Editing a minibinder against an HMA domain-containing protein from Synergistales

Target sequence: MPETGKKGGKAIMPLLVFSVPDMSCQHCVKRIREALSRAGVEADVSLETKTITTSANDPELIVRILDDAGYDALRQ

Starting binder: SKSPAEIIKELAADIREMIDEDKDMALDMMVKLKKRVKKAKAAGAPGIDEAQKEFDDLIALAKEKGIPVEKLPP

Co-folded model of the target and the binder:
């Protein structure tokens, strides 16, 4: 069902959201952002909600990147 | 991808760099590090004896610097 075609405009990739329960300080954020950047993944990292939001379409890659940085990521 | 022991060593190094500048953040990061060490031990990860020693040495350093390591969860 190609319902997204009714918007008549731009192809907007769905956002993936991951919970990162152990993201508790700015150093956590720094490590996570650096790991994502090194992998070429653009993402919004929010300490306030302890989440990562991305248009990247590879959830397993996101989980692996965060695990390498020392954090568990849970797809929401 | 990094092994659990490599990740633990990296986190410990980060904490050593911040421990004189922000003791509250260092303590918070030590909570995370302890959880990773416990997870790696439960999984029987290779190199865990060395990673455990890195953590133990970091605890000793934190005590010397007056960080309240008794606040770390069991």
């Amino acid at each position: 069902m190609p319902e997204t075609g009714k918007k008549g405009g731009k192809a907007i990739m769905p956002l993936l959201v991951f919970s990162v329960p152990d993201m508790s300080c700015q150093h956590c954020v720094k490590r996570i952002r650096e790991a994502l950047s090194r992998a070429g993944v653009e993402a919004d990292v929010s300490l306030e909600t302890k989440t990562i939001t991305t248009s990247a379409n590879d959830p397993e890659l996101i989980v692996r990147i965060l695990d390498d940085a020392g954090y568990d990521a849970l797809r929401q | 991808s990094k092994s659990p022991a490599e990740i633990i060593k990296e986190l410990a190094a980060d904490i050593r760099e911040m421990i004189d500048e922000d003791k509250d953040m260092a303590l918070d990061m030590m909570v995370k590090l302890k959880k990773r060490v416990k997870k790696a031990k439960a999984a029987g990860a290779p190199g865990i004896d060395e990673a455990q020693k890195e953590f133990d040495d970091l605890i000793a350093l934190a005590k010397e610097k007056g960080i309240p390591v008794e606040k770390l969860p069991p």

All structures and binding outcomes here were computed, not measured.

1. With isoleucine in place of the binder's Asp28 and glutamine in place of its Arg36, the predicted result was a large loss of binding. In helix 2, position 28 traded a hydrogen bond to target Ser24 for contact with Cys25. Gln36 still reached target Gly70 but, being neutral, lost the salt bridges to Asp67 and Asp72. Either edit could have been responsible, and the starting binder remained the running best.

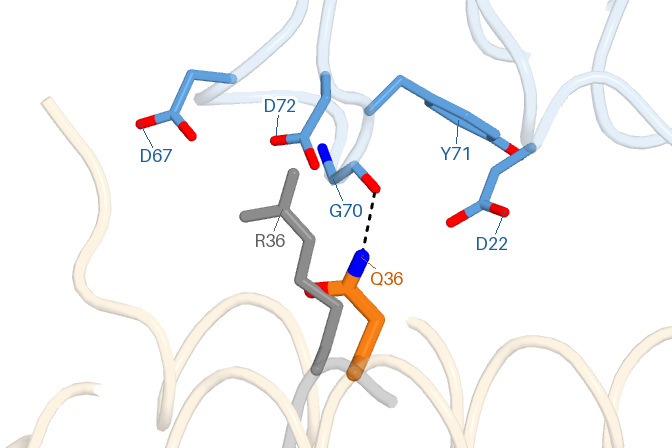
Glutamine (orange) in place of Arg36 (gray), with target Asp67, Gly70 and Asp72 in blue. Here and below, any dashes link polar atoms that lie close in one sampled model; some don't hold up in repeat predictions, and the text doesn't count them.

2. Once the binder acquired valine in place of Ile7 and proline in place of Lys32, the modelled complex was more stable. Val7, in helix 1, stayed against target Asp68. Position 32, in helix 2, left target Asp22 and Ser24 for Tyr71. Proline often strains a helix, but its compact ring may have suited this aromatic neighbour. The pair, never separated, became the running best.

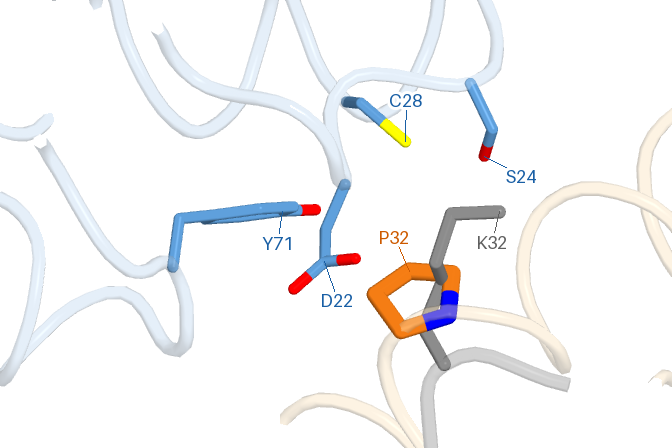
Proline in place of Lys32, with target Asp22, Ser24, Cys28 and Tyr71.

3. With arginine in place of Leu11 and leucine in place of Pro32, predicted affinity fell sharply. The original residues had rested against target Arg31 and Tyr71, respectively, but this design could not be placed reliably on the target. Repulsion between the two arginines was one possible cause. Neither edit was kept.

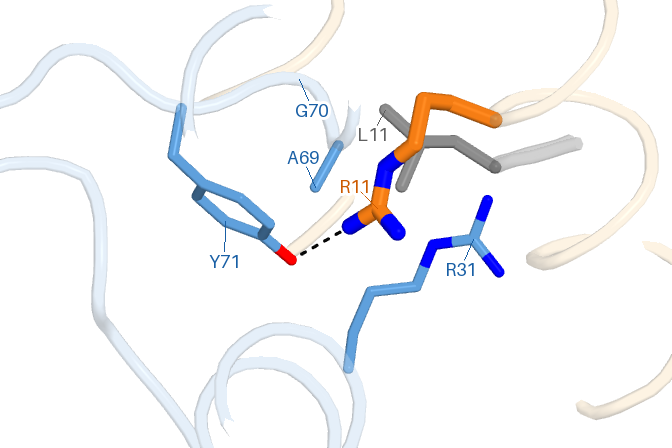
Arginine in place of Leu11, with target Arg31, Ala69, Gly70 and Tyr71.

4. When threonine was put in place of Asp14, binding was predicted to weaken. This helix 1 position exchanged a salt bridge to target Arg31 for a hydrogen bond and lost contact with His27. Binder Glu10 also lost its bridge to that arginine, suggesting that the target's positive charge was left poorly matched. Asp14 stayed.

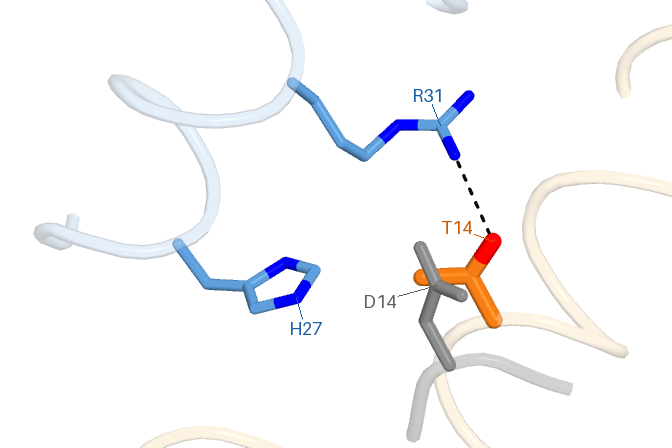
Threonine in place of Asp14, with target His27 and Arg31.

5. Giving the binder leucine in place of Val7 and tyrosine in place of Lys39 resulted in little predicted change. Position 7 shifted from target Asp68 to Gly70. In helix 2, Tyr39 lay against target Asp72 and replaced the salt bridge with a hydrogen bond, perhaps an even trade. The running best stood.

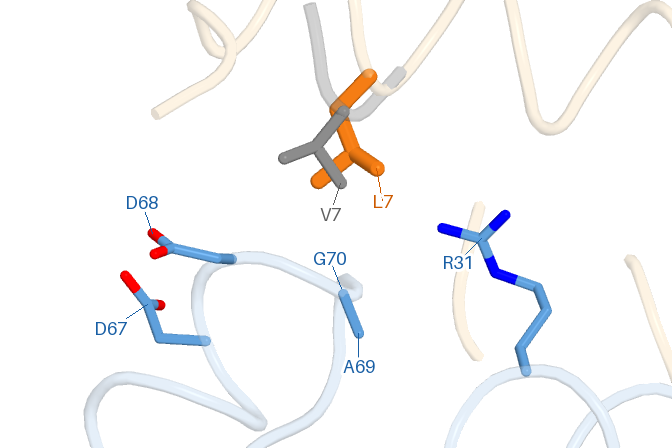
Leucine in place of Val7, with target Arg31, Asp68 and Gly70.

6. Once the binder acquired serine in place of Arg36, the modelled complex was far less stable. Arginine had formed salt bridges with target Asp67 and Asp72 and hydrogen bonds with the backbone of Gly70 and Tyr71. Serine only grazed Ala69 and Gly70, probably being too short to hold this loop. Binder Lys2 and Val7 also lost interactions with target Asp68, and the edit was dropped.

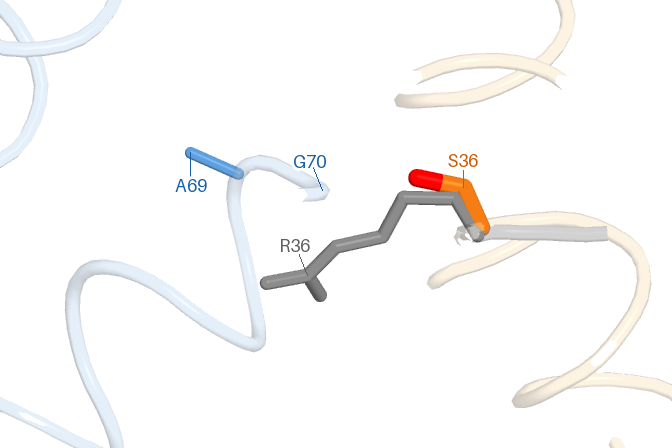
Serine in place of Arg36, with target Ala69 and Gly70 and the old binder laid onto the new pose.

7. With isoleucine in place of Met18, predicted affinity rose greatly. Methionine, in helix 1, had only brushed target His27 in the running best, whereas isoleucine settled against it, and binder Asp14 regained a hydrogen bond to the same histidine. A branched, less flexible side chain may have given the ring a firmer surface. This design became the running best.

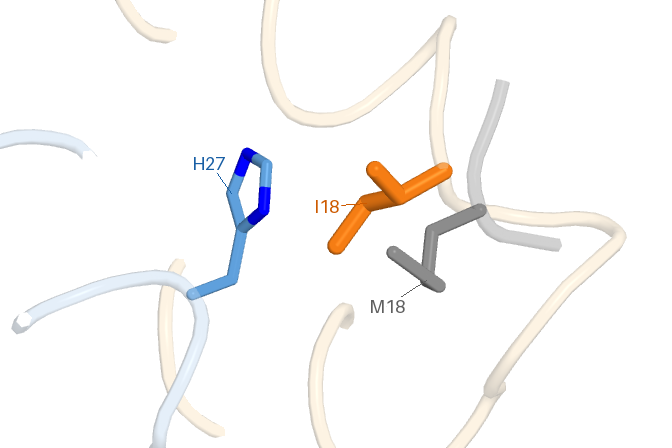
Isoleucine in place of Met18, with target His27.

8. When tyrosine was put in place of Glu10 and histidine in place of Asp28, predicted binding persisted almost unchanged. Position 10, in helix 1, hardly reached target Arg31 with either side chain. His28 kept the contacts with target Ser24 and Cys25 and added a hydrogen bond to Ser24, to no evident net benefit. Neither edit was carried forward.

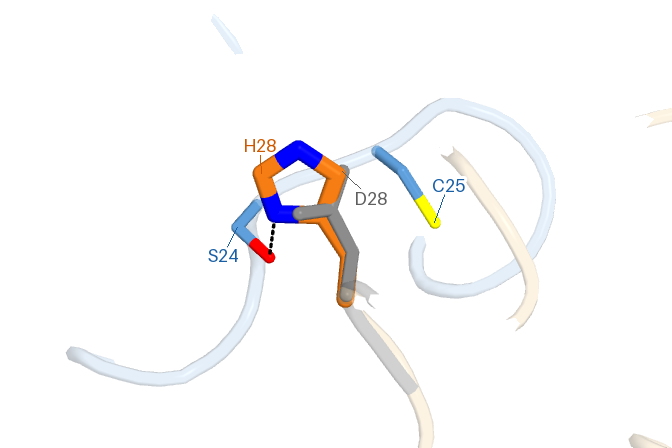
Histidine in place of Asp28, with target Ser24 and Cys25.

9. For a binder with threonine in place of Val7 and glutamine in place of Glu10, the predicted result was a loss of binding. Thr7 replaced packing against target Asp68 with a hydrogen bond to its backbone, while Gln10 remained marginal. Binder Asp14 also lost its hold on target His27. Position 7 may prefer a nonpolar group, though the paired edits left this uncertain. Both were dropped.

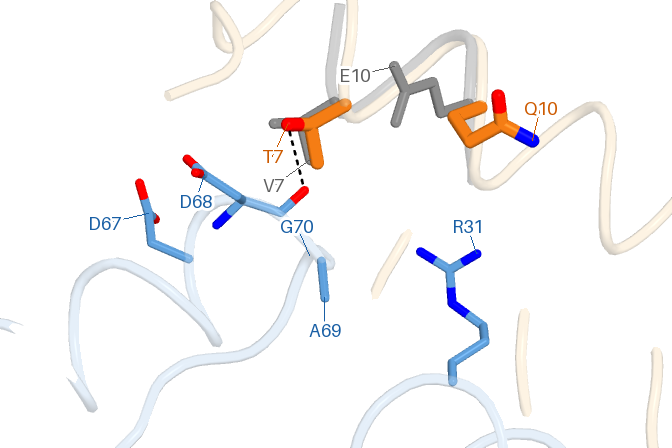
Threonine in place of Val7 and glutamine in place of Glu10, with target Arg31 and Asp68.

10. Once the binder acquired asparagine in place of Lys2 and glutamate in place of Pro32, the complex was predicted to be much less stable. Lys2, in the opening loop, had contacted target Asp68, and Pro32 had sat against target Asp22 and Tyr71. No dependable bound arrangement emerged, so repulsion between Glu32 and target Asp22 was only a conjecture. The running best stood.

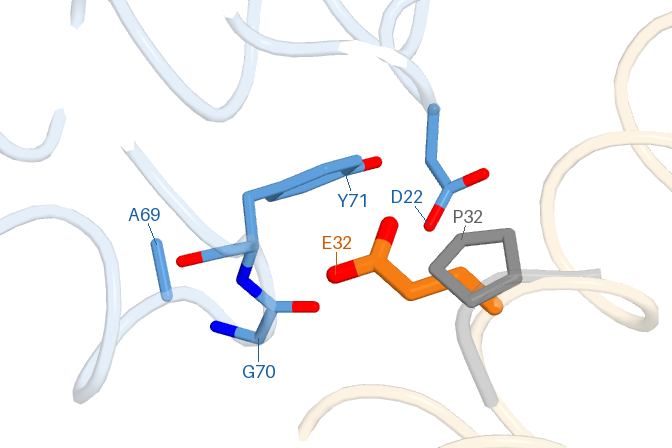
Glutamate in place of Pro32, laid onto the earlier design's pose, with target Asp22 and Tyr71.

11. With serine in place of Met25 and lysine in place of Asp28, predicted affinity increased. Both helix 2 positions kept their target partners: Cys25 and His27 for the serine, Ser24 and Cys25 for the lysine. The gains lay nearby, where the binder's own Asp22, in a loop, formed a hydrogen bond to target His27 as Asp14 let go, and binder Met29 met target Cys25. The smaller serine may have made room, but neither edit was tested alone. Both entered the running best.

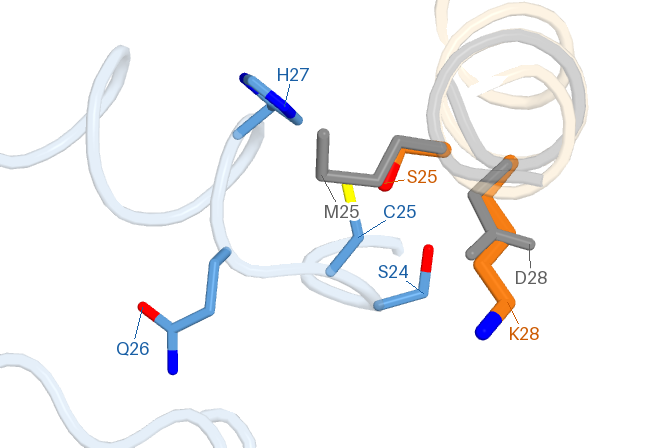
Serine in place of Met25 and lysine in place of Asp28, with target Ser24, Cys25, Gln26 and His27.

12. When asparagine was put in place of Arg36, predicted binding stayed about the same. The arginine's salt bridges to target Asp67 and Asp72 disappeared, but Asn36 touched Gly70 and bonded to its backbone, a bond serine had not made in design 6. New salt bridges from binder Lys39 to target Asp67 and from binder Glu10 to target Arg31 may also have compensated. Arg36 was retained.

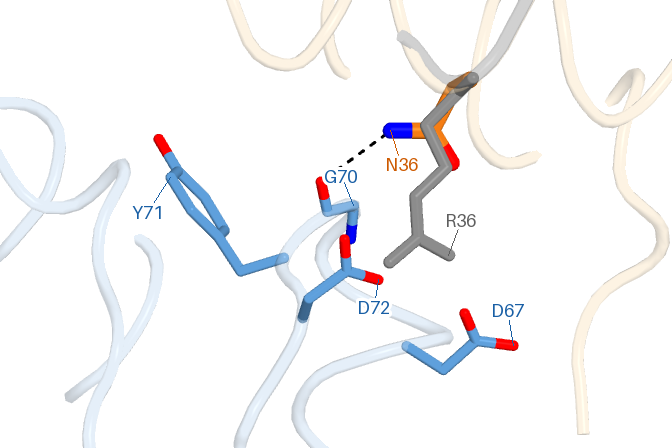
Asparagine in place of Arg36, with target Asp67, Gly70, Tyr71 and Asp72.

13. Giving the binder tyrosine in place of Val31 and asparagine in place of Lys35 resulted in a predicted loss of binding. In helix 2, position 31 only skimmed target Asp22 before and after, whereas the shorter, neutral Asn35 gave up a salt bridge to it. That made the lysine the likelier cause, although contacts with target His27 and Cys25 were lost elsewhere too. Neither edit was kept.

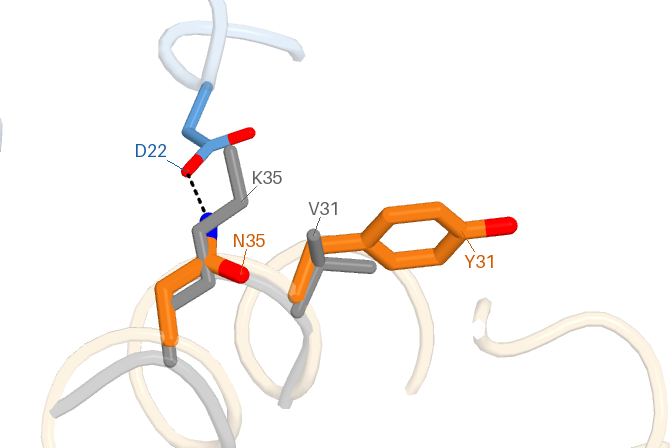
Tyrosine in place of Val31 and asparagine in place of Lys35, with target Asp22.

14. Once the binder acquired phenylalanine in place of Leu11 and asparagine in place of its own Asp22, the modelled complex was about as stable as before. The larger ring kept contact with target Arg31 and also reached Gly70 and Tyr71. Asn22 lost the hydrogen bond to target His27, but binder Ser25 supplied one. The broader contact brought no clear gain, and the running best stood.

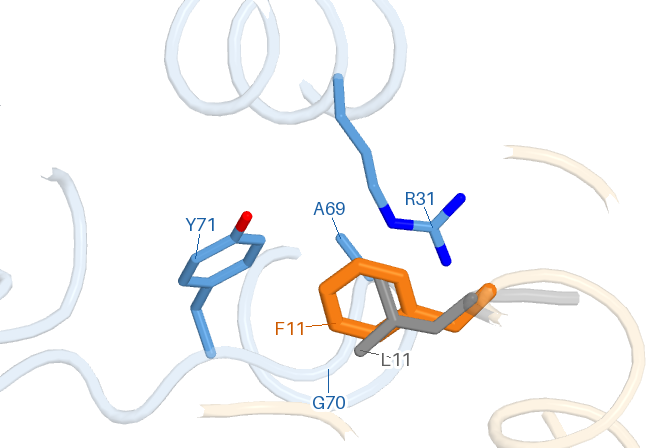
Phenylalanine in place of Leu11, with target Arg31, Gly70 and Tyr71.

15. With aspartate in place of Glu10, predicted affinity roughly stayed put. The shorter acid formed a salt bridge with target Arg31, which glutamate had scarcely reached. Binder Asp22 meanwhile lost its hydrogen bond to target His27, possibly offsetting the gain. Glu10 stayed.

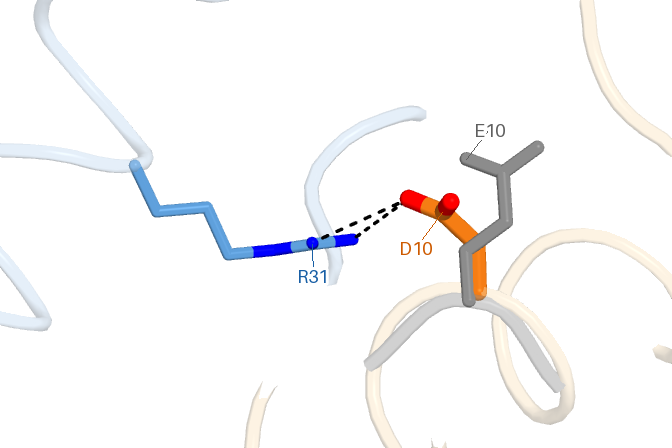
Aspartate in place of Glu10, with target Arg31.

16. When leucine was put in place of Glu21, binding was expected to remain much the same. The glutamate, in helix 1, had made only glancing contact with target His27, and leucine found no lasting partner, so the position probably contributed little. The edit was not kept.

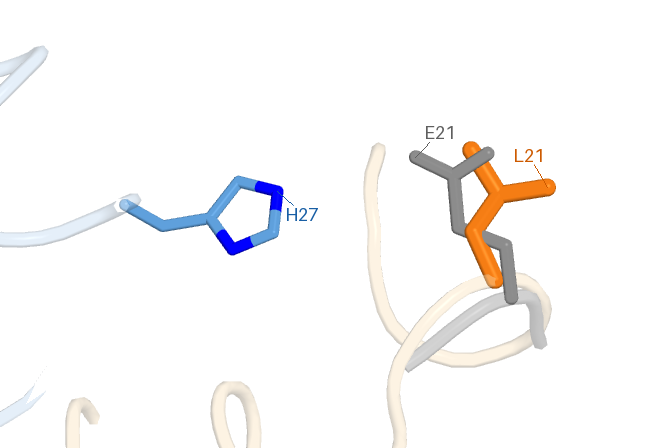
Leucine in place of Glu21, with target His27.

17. For a binder with threonine in place of Lys28 and leucine in place of Pro32, the predicted result was weaker binding. Thr28 kept target Ser24 but lost Cys25. Leu32 touched target Asp22 and Tyr71 as proline had, yet other binder residues lost packing against target His27 and Asp22. Leucine's bulk or threonine's shorter reach may have unsettled the fit, and both were dropped.

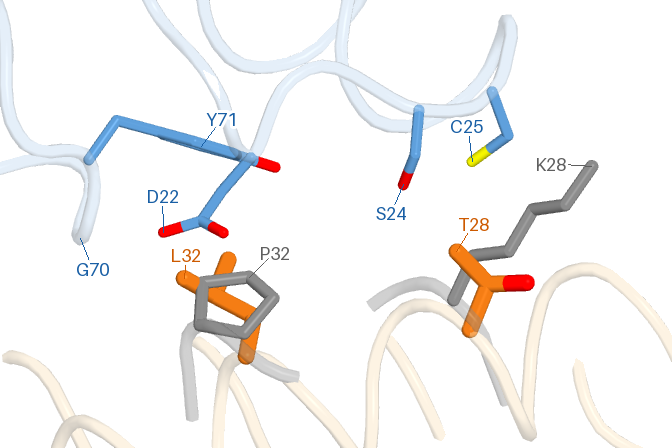
Threonine in place of Lys28 and leucine in place of Pro32, with target Asp22, Ser24, Cys25 and Tyr71.

The overall best was design 11, which carried Val7, Ile18, Ser25, Lys28 and Pro32. It was predicted to bind far better than the starting binder, through a confidently modelled interface.

Final binder: SKSPAEVIKELAADIREIIDEDKDSALKMMVPLKKRVKKAKAAGAPGIDEAQKEFDDLIALAKEKGIPVEKLPP

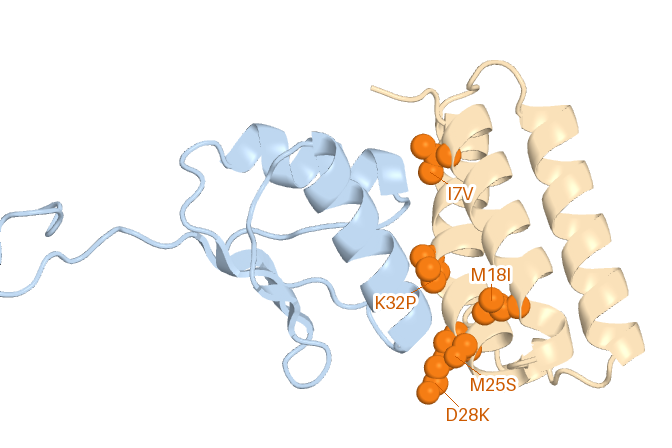
The final complex, with the target pale blue, the binder pale orange and side chains that differ from the start as orange spheres.

The predictions favored a binder that surrounded target His27 and Cys25. The clearest single gain came from branched, nonpolar isoleucine at binder position 18. Small Ser25 and long Lys28 helped as a pair, with binder Asp22 and Met29 completing that patch. Compact Pro32 against target Tyr71 and nonpolar Val7 against target Asp68 were likewise favored together, while position 11 accepted leucine or phenylalanine beside target Arg31.

Around these contacts, the predictions favored complementary charges: an acid at binder position 14 for target Arg31 and, less certainly, lysine at 35 for target Asp22. Position 36 appeared to need a side chain able to bond to the backbone of the target's Gly70 loop. Arginine or asparagine served, although glutamine made such a bond in a two-edit design that fared badly. Edits at positions 10 and 21 offered little. The predictions argued against serine at 36 and threonine at 14 and, from paired edits only, against threonine at 7, arginine at 11, and leucine or glutamate at 32.